# Substitutions in a nanobody modelled against chitooligosaccharide deacetylase

A negatively charged aspartate, set in a helix beside a proline, a valine and a leucine, was the most distinctive feature of this site on chitooligosaccharide deacetylase from Pseudomonadota. The binder was a nanobody of 113 residues. All structures and outcomes here were computed, so each verdict reflects a predicted interface and not a measured affinity.

Target sequence: MPDRRRWKPSPLIRGSMALHAAAALGAVAAPAGWPWALAAVVGNHALLGAVGLWPRSGLLGPNLTRLPAANAGLGQVGLCFDDGPDPAVTPAVLDLLDATGAKASFFCIGDRAALHPGIVRDIVRRGHGVENHTRRHPKSFATFGPSAIRREVGEAQRLLHDLTGRPPRFFKAPAGLRNPLLEPVLAEMGLRLTTWTRRGYDTVWRDPARVTRRLTRGLAAGDLLMLHDGSAARAASGRAVALEVLPVLLDQLSTRGLTAVSLDGVPNA

Starting nanobody: DVQLQASGGGSVQAGGSLRLSCVASQNGIFNIMPGWYRQVPGSQRERVALIVLKYISYAGSVEGRFTISRDNAKNSIYLQMNNLKPEDSAVYYCRALHGRIYWGQGTQVTVSS

This is the structural model for those sequences.
Amino acid sequence: MPDRRRWKPSPLIRGSMALHAAAALGAVAAPAGWPWALAAVVGNHALLGAVGLWPRSGLLGPNLTRLPAANAGLGQVGLCFDDGPDPAVTPAVLDLLDATGAKASFFCIGDRAALHPGIVRDIVRRGHGVENHTRRHPKSFATFGPSAIRREVGEAQRLLHDLTGRPPRFFKAPAGLRNPLLEPVLAEMGLRLTTWTRRGYDTVWRDPARVTRRLTRGLAAGDLLMLHDGSAARAASGRAVALEVLPVLLDQLSTRGLTAVSLDGVPNA
Amino acid sequence: DVQLQASGGGSVQAGGSLRLSCVASQNGIFNIMPGWYRQVPGSQRERVALIVLKYISYAGSVEGRFTISRDNAKNSIYLQMNNLKPEDSAVYYCRALHGRIYWGQGTQVTVSS
Repeated sequence: MPDRRRWKPSPLIRGSMALHAAAALGAVAAPAGWPWALAAVVGNHALLGAVGLWPRSGLLGPNLTRLPAANAGLGQVGLCFDDGPDPAVTPAVLDLLDATGAKASFFCIGDRAALHPGIVRDIVRRGHGVENHTRRHPKSFATFGPSAIRREVGEAQRLLHDLTGRPPRFFKAPAGLRNPLLEPVLAEMGLRLTTWTRRGYDTVWRDPARVTRRLTRGLAAGDLLMLHDGSAARAASGRAVALEVLPVLLDQLSTRGLTAVSLDGVPNA
Repeated sequence: DVQLQASGGGSVQAGGSLRLSCVASQNGIFNIMPGWYRQVPGSQRERVALIVLKYISYAGSVEGRFTISRDNAKNSIYLQMNNLKPEDSAVYYCRALHGRIYWGQGTQVTVSS
């Protein structure tokens, strides 16, 4: 397990706590005003839900959407592959990364990692990161309470630690969607919430050129780019679209003097 | 130091063909990410064709008409350009990645209508 950190509520969460306290006190002190207290609480819950459906938001807590300034100063771009391992895709991604000296972080689904432990160990052996993407990748993850979140994240954490010999440090929620109860659990486990600067939409878009343009529009040092080595759409060639995108993406990084790295070099905090 | 020598350019009428060659001064230069780029005056260089491992990628404007190939025994890469169009007129550069990026000197391709 990474070192625990103390949960520090965001300004939005602190304001929400204050709102609930004021509504409770107001309902006791002036019971006739209860409809206003209810409206405030309902409105606040709607706001918190909407923010949780905004993947790149930092309003519920820390959210890694870019590499730190130090990494950006070295001309680095973070490269992430989600939803693997997949025996038809992940080994080919590793071969492409090795051929160019690039490194990446793989946010693995626990159940898929359990089915392909040799691939997970190979990711680490080749110098890439293995990170937490839940045990089962539940579509309803954003509706989970604390015990269900702990089970999903914790089961994946233990499994991936056992397979690789090192605990994951970063976590991605399914589709980037979550609720306010996630951050306290991540803090307890020493995990950092991660999303992206840009994602390729390569689970739905089948045209490699479209995916590549999305990822490389405004490409700069410090970007955190996402593709999928699991659940990827298939291009016209029949291959996962990520496998046709990655060579072109690696070429564009090299042409611009940028280096693809994993999250291993990102400091804890 | 690594040197890349490009050749095979010239003038051709639309619909014609040309074959570009690029020879590296050292072995293994084209192992990682060899490719061809082109540049029209006033524009940035654009990717034409690229090899990474077994994967080959073409620009959409040339797909089906151009073919990149590699001959490791001759330390060479090639670009077969068929059904040439006036918009293919450019200076063509070969490129290799071997610790750093190396560019060939360029070879002019001119396609007249």

Numbering runs sequentially along each chain and follows no antibody convention. The aspartate, target Asp251, formed a salt bridge with nanobody Arg95 and a hydrogen bond with nanobody Tyr37. Nearby, the nanobody's CDR2 loop covered target Leu96 and Pro247. Each design was made from, and compared with, the baseline, meaning the best design up to that point.

## Design 1: Ile32Phe

Phenylalanine replaced Ile32, a CDR1 residue that rested against target Thr100. The substitution was predicted to be strongly deleterious. No reliable binding arrangement emerged, possibly because a broad, rigid ring fitted poorly against this part of the helix.

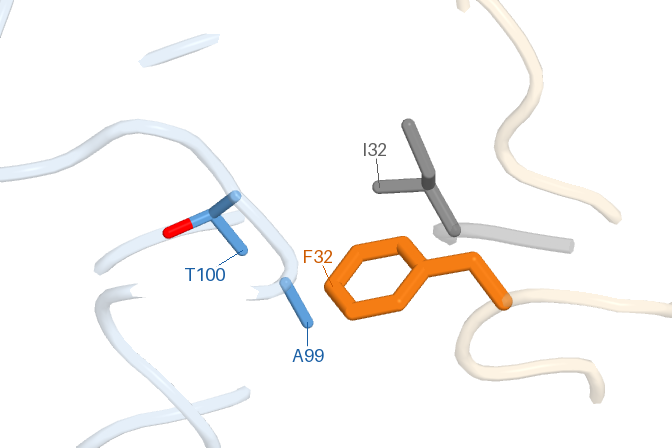
Ile32Phe near target Ala99 and Thr100, with the old side chain in gray, the new one in orange and target residues in blue. In every panel, a dashed line is a polar contact in that particular model; the text counts only contacts that most of the models share.

## Design 2: Tyr55Ser

Tyr55, in CDR2, lay against target Leu96, Arg239 and Pro247. Exchanging it for serine was predicted to be highly deleterious, and the complex could not be modelled with confidence. Serine retains a hydroxyl but has neither the reach nor the ring of tyrosine, so it probably left that surface uncovered.

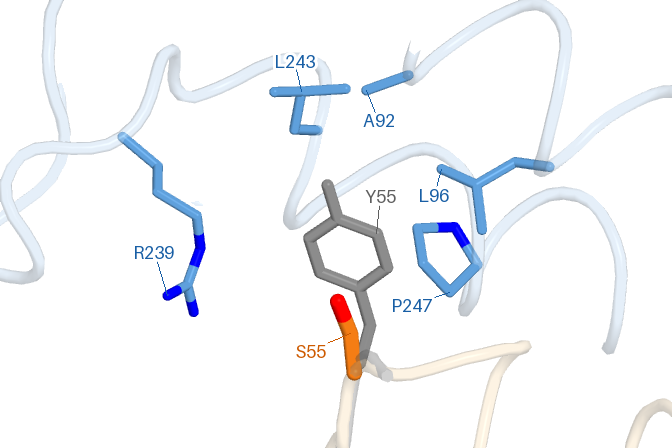
Tyr55Ser laid onto the baseline pose, with target Leu96, Arg239, Leu243 and Pro247.

## Design 3: Leu50Val

This substitution shortened CDR2 Leu50, which touched target Asp251. Although conservative, it was predicted to be strongly deleterious, leaving the nanobody's placement uncertain. Valine branches closer to the backbone and may have been too short to fill the space beside the aspartate.

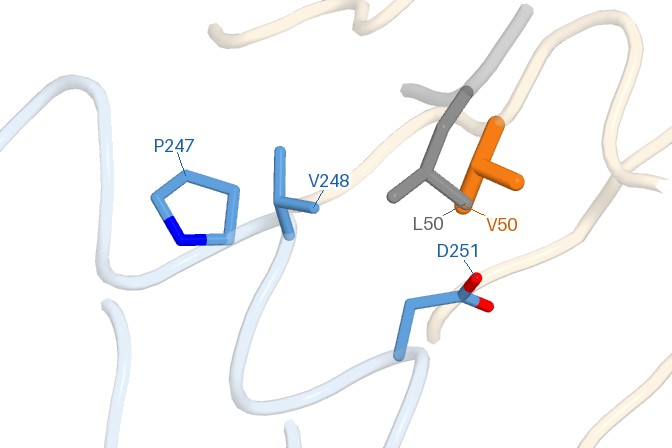
Leu50Val beside target Pro247, Val248 and Asp251.

## Design 4: Leu53Phe

CDR2 Leu53 made contact with Asp95, Leu96 and Ala99 along one target helix. Phenylalanine in its place was predicted to be severely deleterious. With no dependable model of the complex, the cause was unclear, but hydrophobicity alone did not seem to satisfy this position.

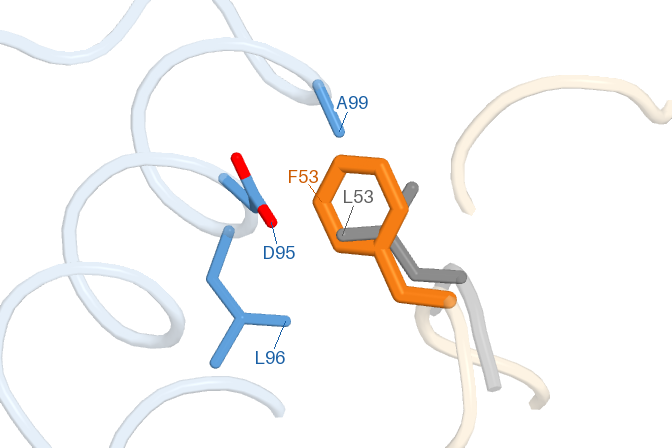
Leu53Phe laid onto the baseline pose, with target Asp95, Leu96 and Ala99.

## Design 5: Leu53Tyr

The same leucine, lying across target Asp95, Leu96 and Ala99, was next changed to tyrosine. The prediction was neutral, and the baseline was retained. Tyr53 touched Asp95 and Ala99 but not Leu96, while nanobody Tyr55 lost contact with target Pro247.

Since tyrosine was tolerated, ring size alone could not account for the phenylalanine result. The hydroxyl may have suited the polar surroundings of Asp95, although no hydrogen bond was identified and the contacts did not explain the difference.

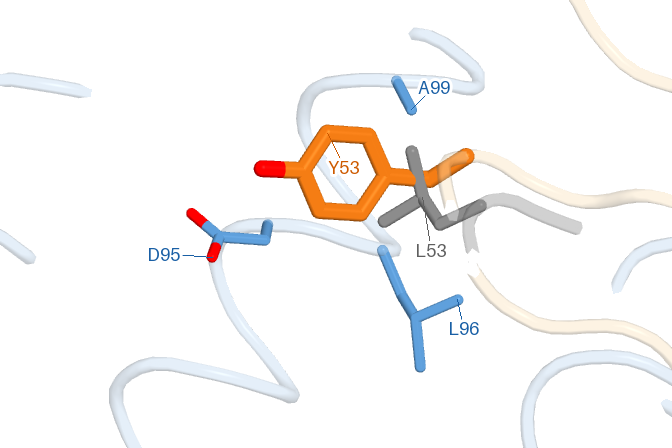
Leu53Tyr beside target Asp95, Leu96 and Ala99.

## Design 6: Arg95Gln

Arg95, in CDR3, formed the salt bridge to target Asp251 and a hydrogen bond to target Ser254. Its replacement by glutamine was predicted to be strongly deleterious, and no convincing complex was obtained. Glutamine can donate hydrogen bonds, but it is shorter and uncharged, so loss of the ion pair was a likely cause.

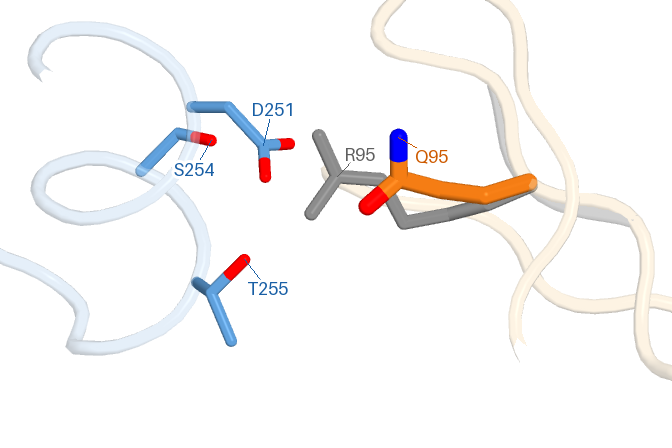
Arg95Gln laid onto the baseline pose, with target Asp251, Ser254 and Thr255.

## Design 7: Tyr55Trp

Tryptophan enlarged the ring that nanobody Tyr55 presented to target Leu96, Arg239 and Pro247. A large deleterious effect was predicted, with no well-defined binding orientation. Aromatic character was apparently insufficient, and the fused rings may have been too wide for the space that tyrosine occupied.

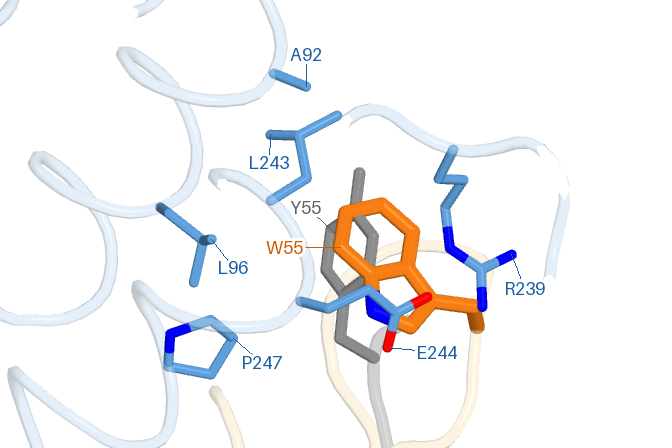
Tyr55Trp among target Leu96, Arg239, Leu243, Glu244 and Pro247.

## Design 8: Val52Met

Methionine lengthened CDR2 Val52, which sat against target Leu96 and Pro247. This was predicted to be neutral, so valine stayed in the baseline. Met52 kept those contacts and reached target Thr100 and Leu250, but nanobody Tyr55 parted from Pro247. The flexible chain seemed to fit the largely nonpolar patch, with its gains perhaps offset by the neighbor's loss.

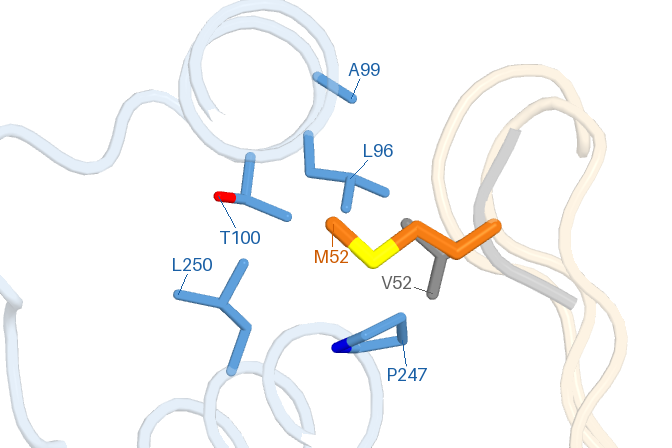
Val52Met among target Leu96, Ala99, Thr100, Pro247 and Leu250.

## Design 9: Val52Tyr

Tyrosine was then tried in place of the same valine, next to target Leu96 and Pro247. It was predicted to be highly deleterious, and the nanobody could not be positioned reliably. Methionine can bend to fit between helices, whereas a rigid ring probably crowded them.

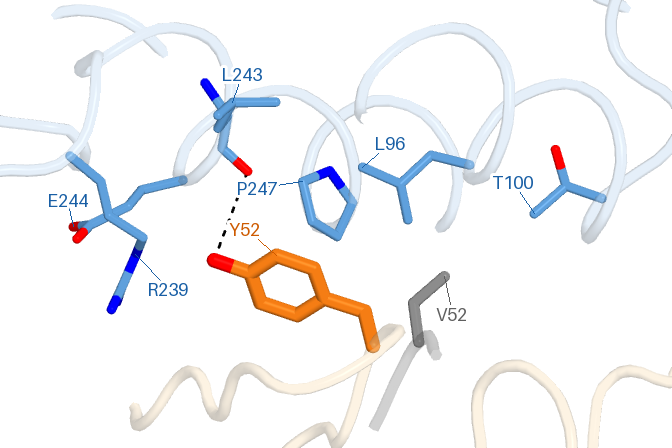
Val52Tyr near target Leu96, Thr100, Leu243 and Pro247.

## Design 10: Arg95Tyr

Here tyrosine replaced the CDR3 arginine that bonded to target Asp251 and Ser254. The predicted effect was strongly deleterious, and the modelled complex was not trustworthy. Tyrosine offered length and a hydrogen-bond donor but, like glutamine, no positive charge to complement the aspartate.

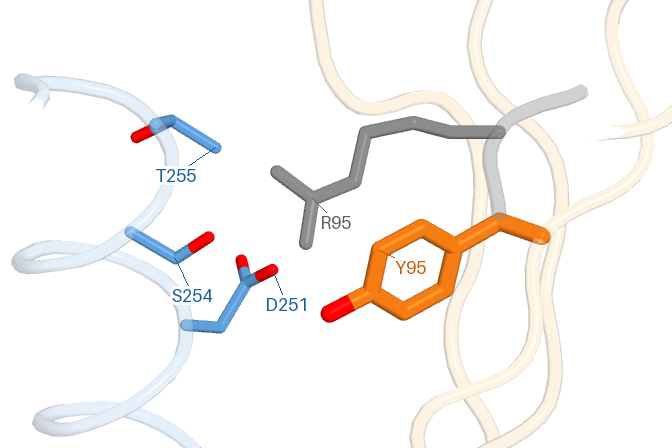
Arg95Tyr beside target Asp251, Ser254 and Thr255.

## Design 11: Arg95Glu

Glutamate reversed the charge of nanobody Arg95, the partner of target Asp251 and Ser254. This too was predicted to be severely deleterious, with no credible arrangement of the two proteins. Repulsion from Asp251 may have contributed, but the uncharged replacements had also fared badly, suggesting that losing arginine's interactions was damaging enough.

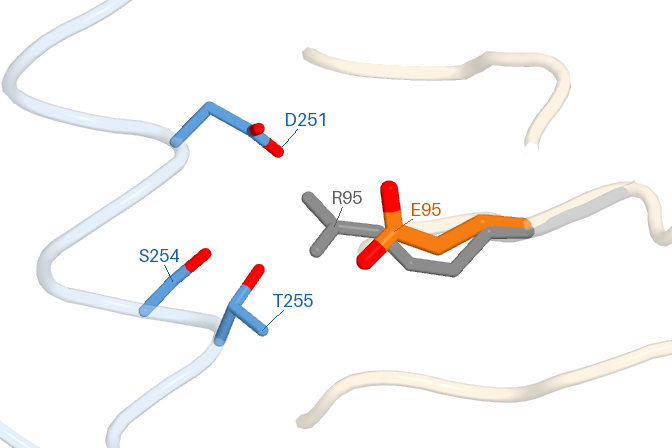
Arg95Glu laid onto the baseline pose, with target Asp251, Ser254 and Thr255.

## Design 12: Tyr55Ile

Isoleucine put a branched aliphatic chain where nanobody Tyr55 had met target Leu96, Arg239 and Pro247. It was predicted to be strongly deleterious, and the binding mode was left unresolved. Small polar, larger aromatic and aliphatic replacements had now all been unfavorable, which pointed to a need for tyrosine's particular shape and possibly its hydroxyl.

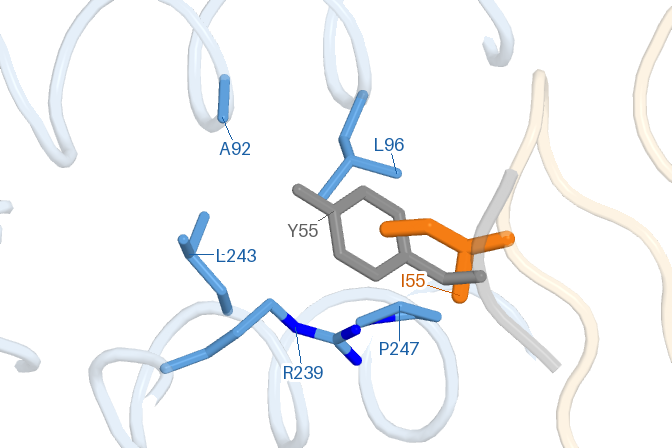
Tyr55Ile among target Leu96, Arg239, Leu243 and Pro247.

## Design 13: Leu97Gln

CDR3 Leu97, which only grazed target Ser254, was changed to glutamine. The substitution was predicted to be beneficial, and this design became the baseline. Gln97 formed a hydrogen bond with Ser254. The likely advantage was that an amide could engage a polar partner to which leucine had offered only a marginal nonpolar contact.

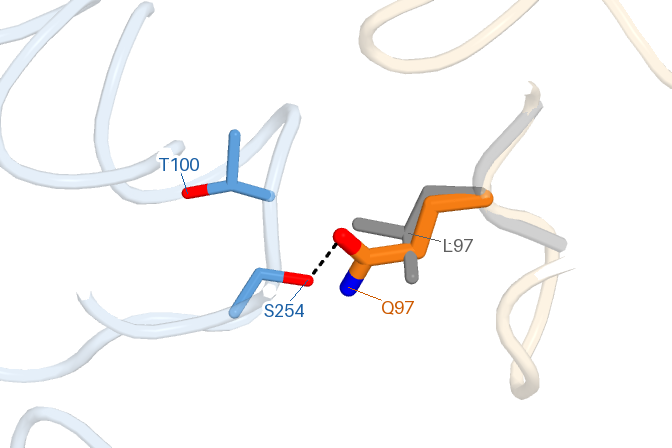
Leu97Gln near target Thr100 and Ser254.

## Design 14: Pro34Ser and Lys54Glu

Two substitutions were added to the Gln97 baseline, Pro34Ser in CDR1 and Lys54Glu in CDR2. Neither original residue touched the target consistently. Together they were predicted to be beneficial, and both were carried forward.

The new residues also lacked persistent target contacts. Elsewhere, nanobody Leu50 gained a contact with target Val248, and nanobody Met33 lost one with target Thr100. Altered backbone flexibility or surface charge could have acted indirectly, but the contacts gave no clear explanation, and neither substitution could be credited separately.

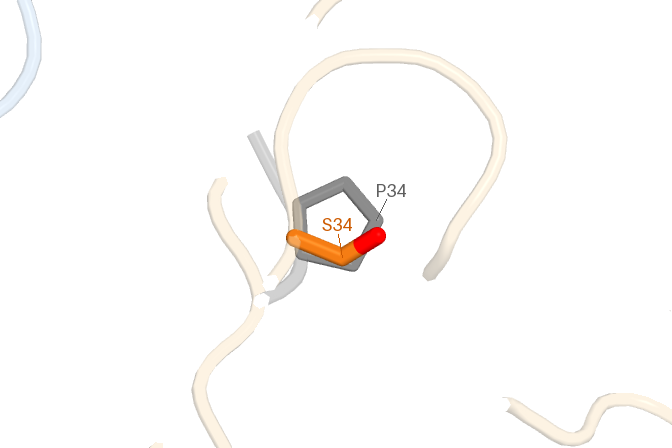
Pro34Ser, with no target residue close enough to be drawn.

## Design 15: Ile32Lys

In the updated baseline, CDR1 Ile32 lay against target Ala99. Replacing it with lysine was predicted to be beneficial, and the substitution was kept. Lys32 preserved the Ala99 contact, and neighboring Met33 regained its contact with target Thr100.

No salt bridge to the new lysine appeared. Its slender hydrocarbon chain may have lain along the helix with the charged tip in solvent, an option unavailable to the phenylalanine tried on the starting nanobody.

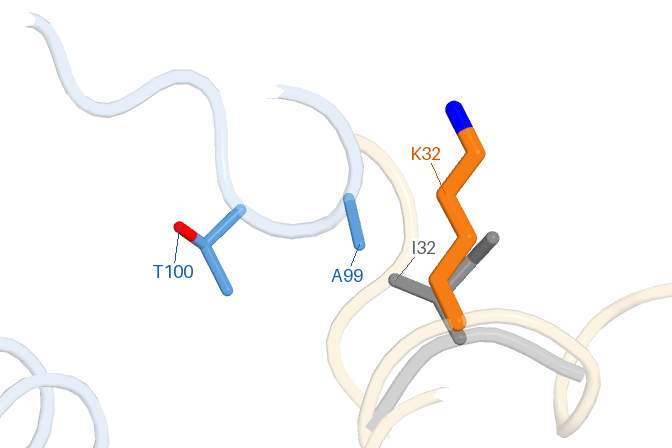
Ile32Lys beside target Ala99 and Thr100.

## The resulting nanobody

Design 15 was the best overall, combining Ile32Lys, Pro34Ser, Lys54Glu and Leu97Gln. It was predicted to be far better than the starting nanobody, and its interface was modelled with confidence.

Final sequence: DVQLQASGGGSVQAGGSLRLSCVASQNGIFNKMSGWYRQVPGSQRERVALIVLEYISYAGSVEGRFTISRDNAKNSIYLQMNNLKPEDSAVYYCRAQHGRIYWGQGTQVTVSS

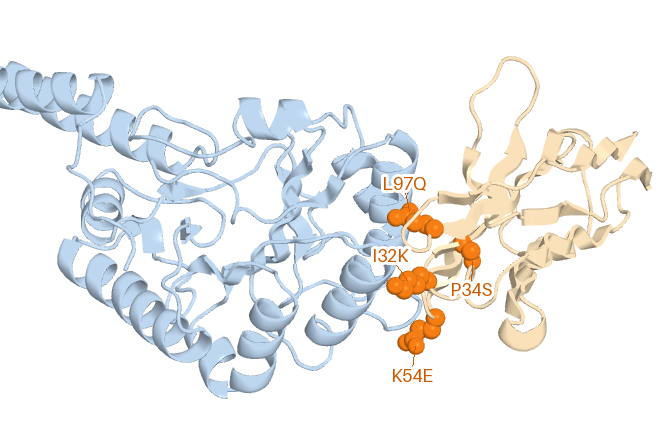
The final complex, with the target in pale blue, the nanobody in pale orange and the side chains that differ from the start as orange spheres.

## What the predictions favored at this site

The predictions favored a positively charged partner for target Asp251 and hydrogen-bonding partners for target Ser254. Nanobody Arg95 served both roles, and Gln97 added a polar contact with the serine. Nanobody Tyr37 and Met33 also met Asp251, and Arg47 touched target Val248, although these positions were never varied.

On the neighboring, largely nonpolar surface, the predictions favored closely fitted CDR2 side chains. Tyr55 covered target Leu96, Arg239, Leu243 and Pro247, while Leu50 lay against Pro247 and Asp251. Position 52 accepted valine or methionine, and position 53 leucine or tyrosine. In CDR1, flexible lysine was preferred at position 32, beside target Ala99, and Ser34 and Glu54 were supported only as a pair.

The changes to avoid, according to the predictions, were removing the charge of Arg95, replacing Tyr55, shortening Leu50, and placing phenylalanine at position 32 or 53 or tyrosine at position 52. The favored binder preserved its central salt bridge and nonpolar fit while refining the residues around them.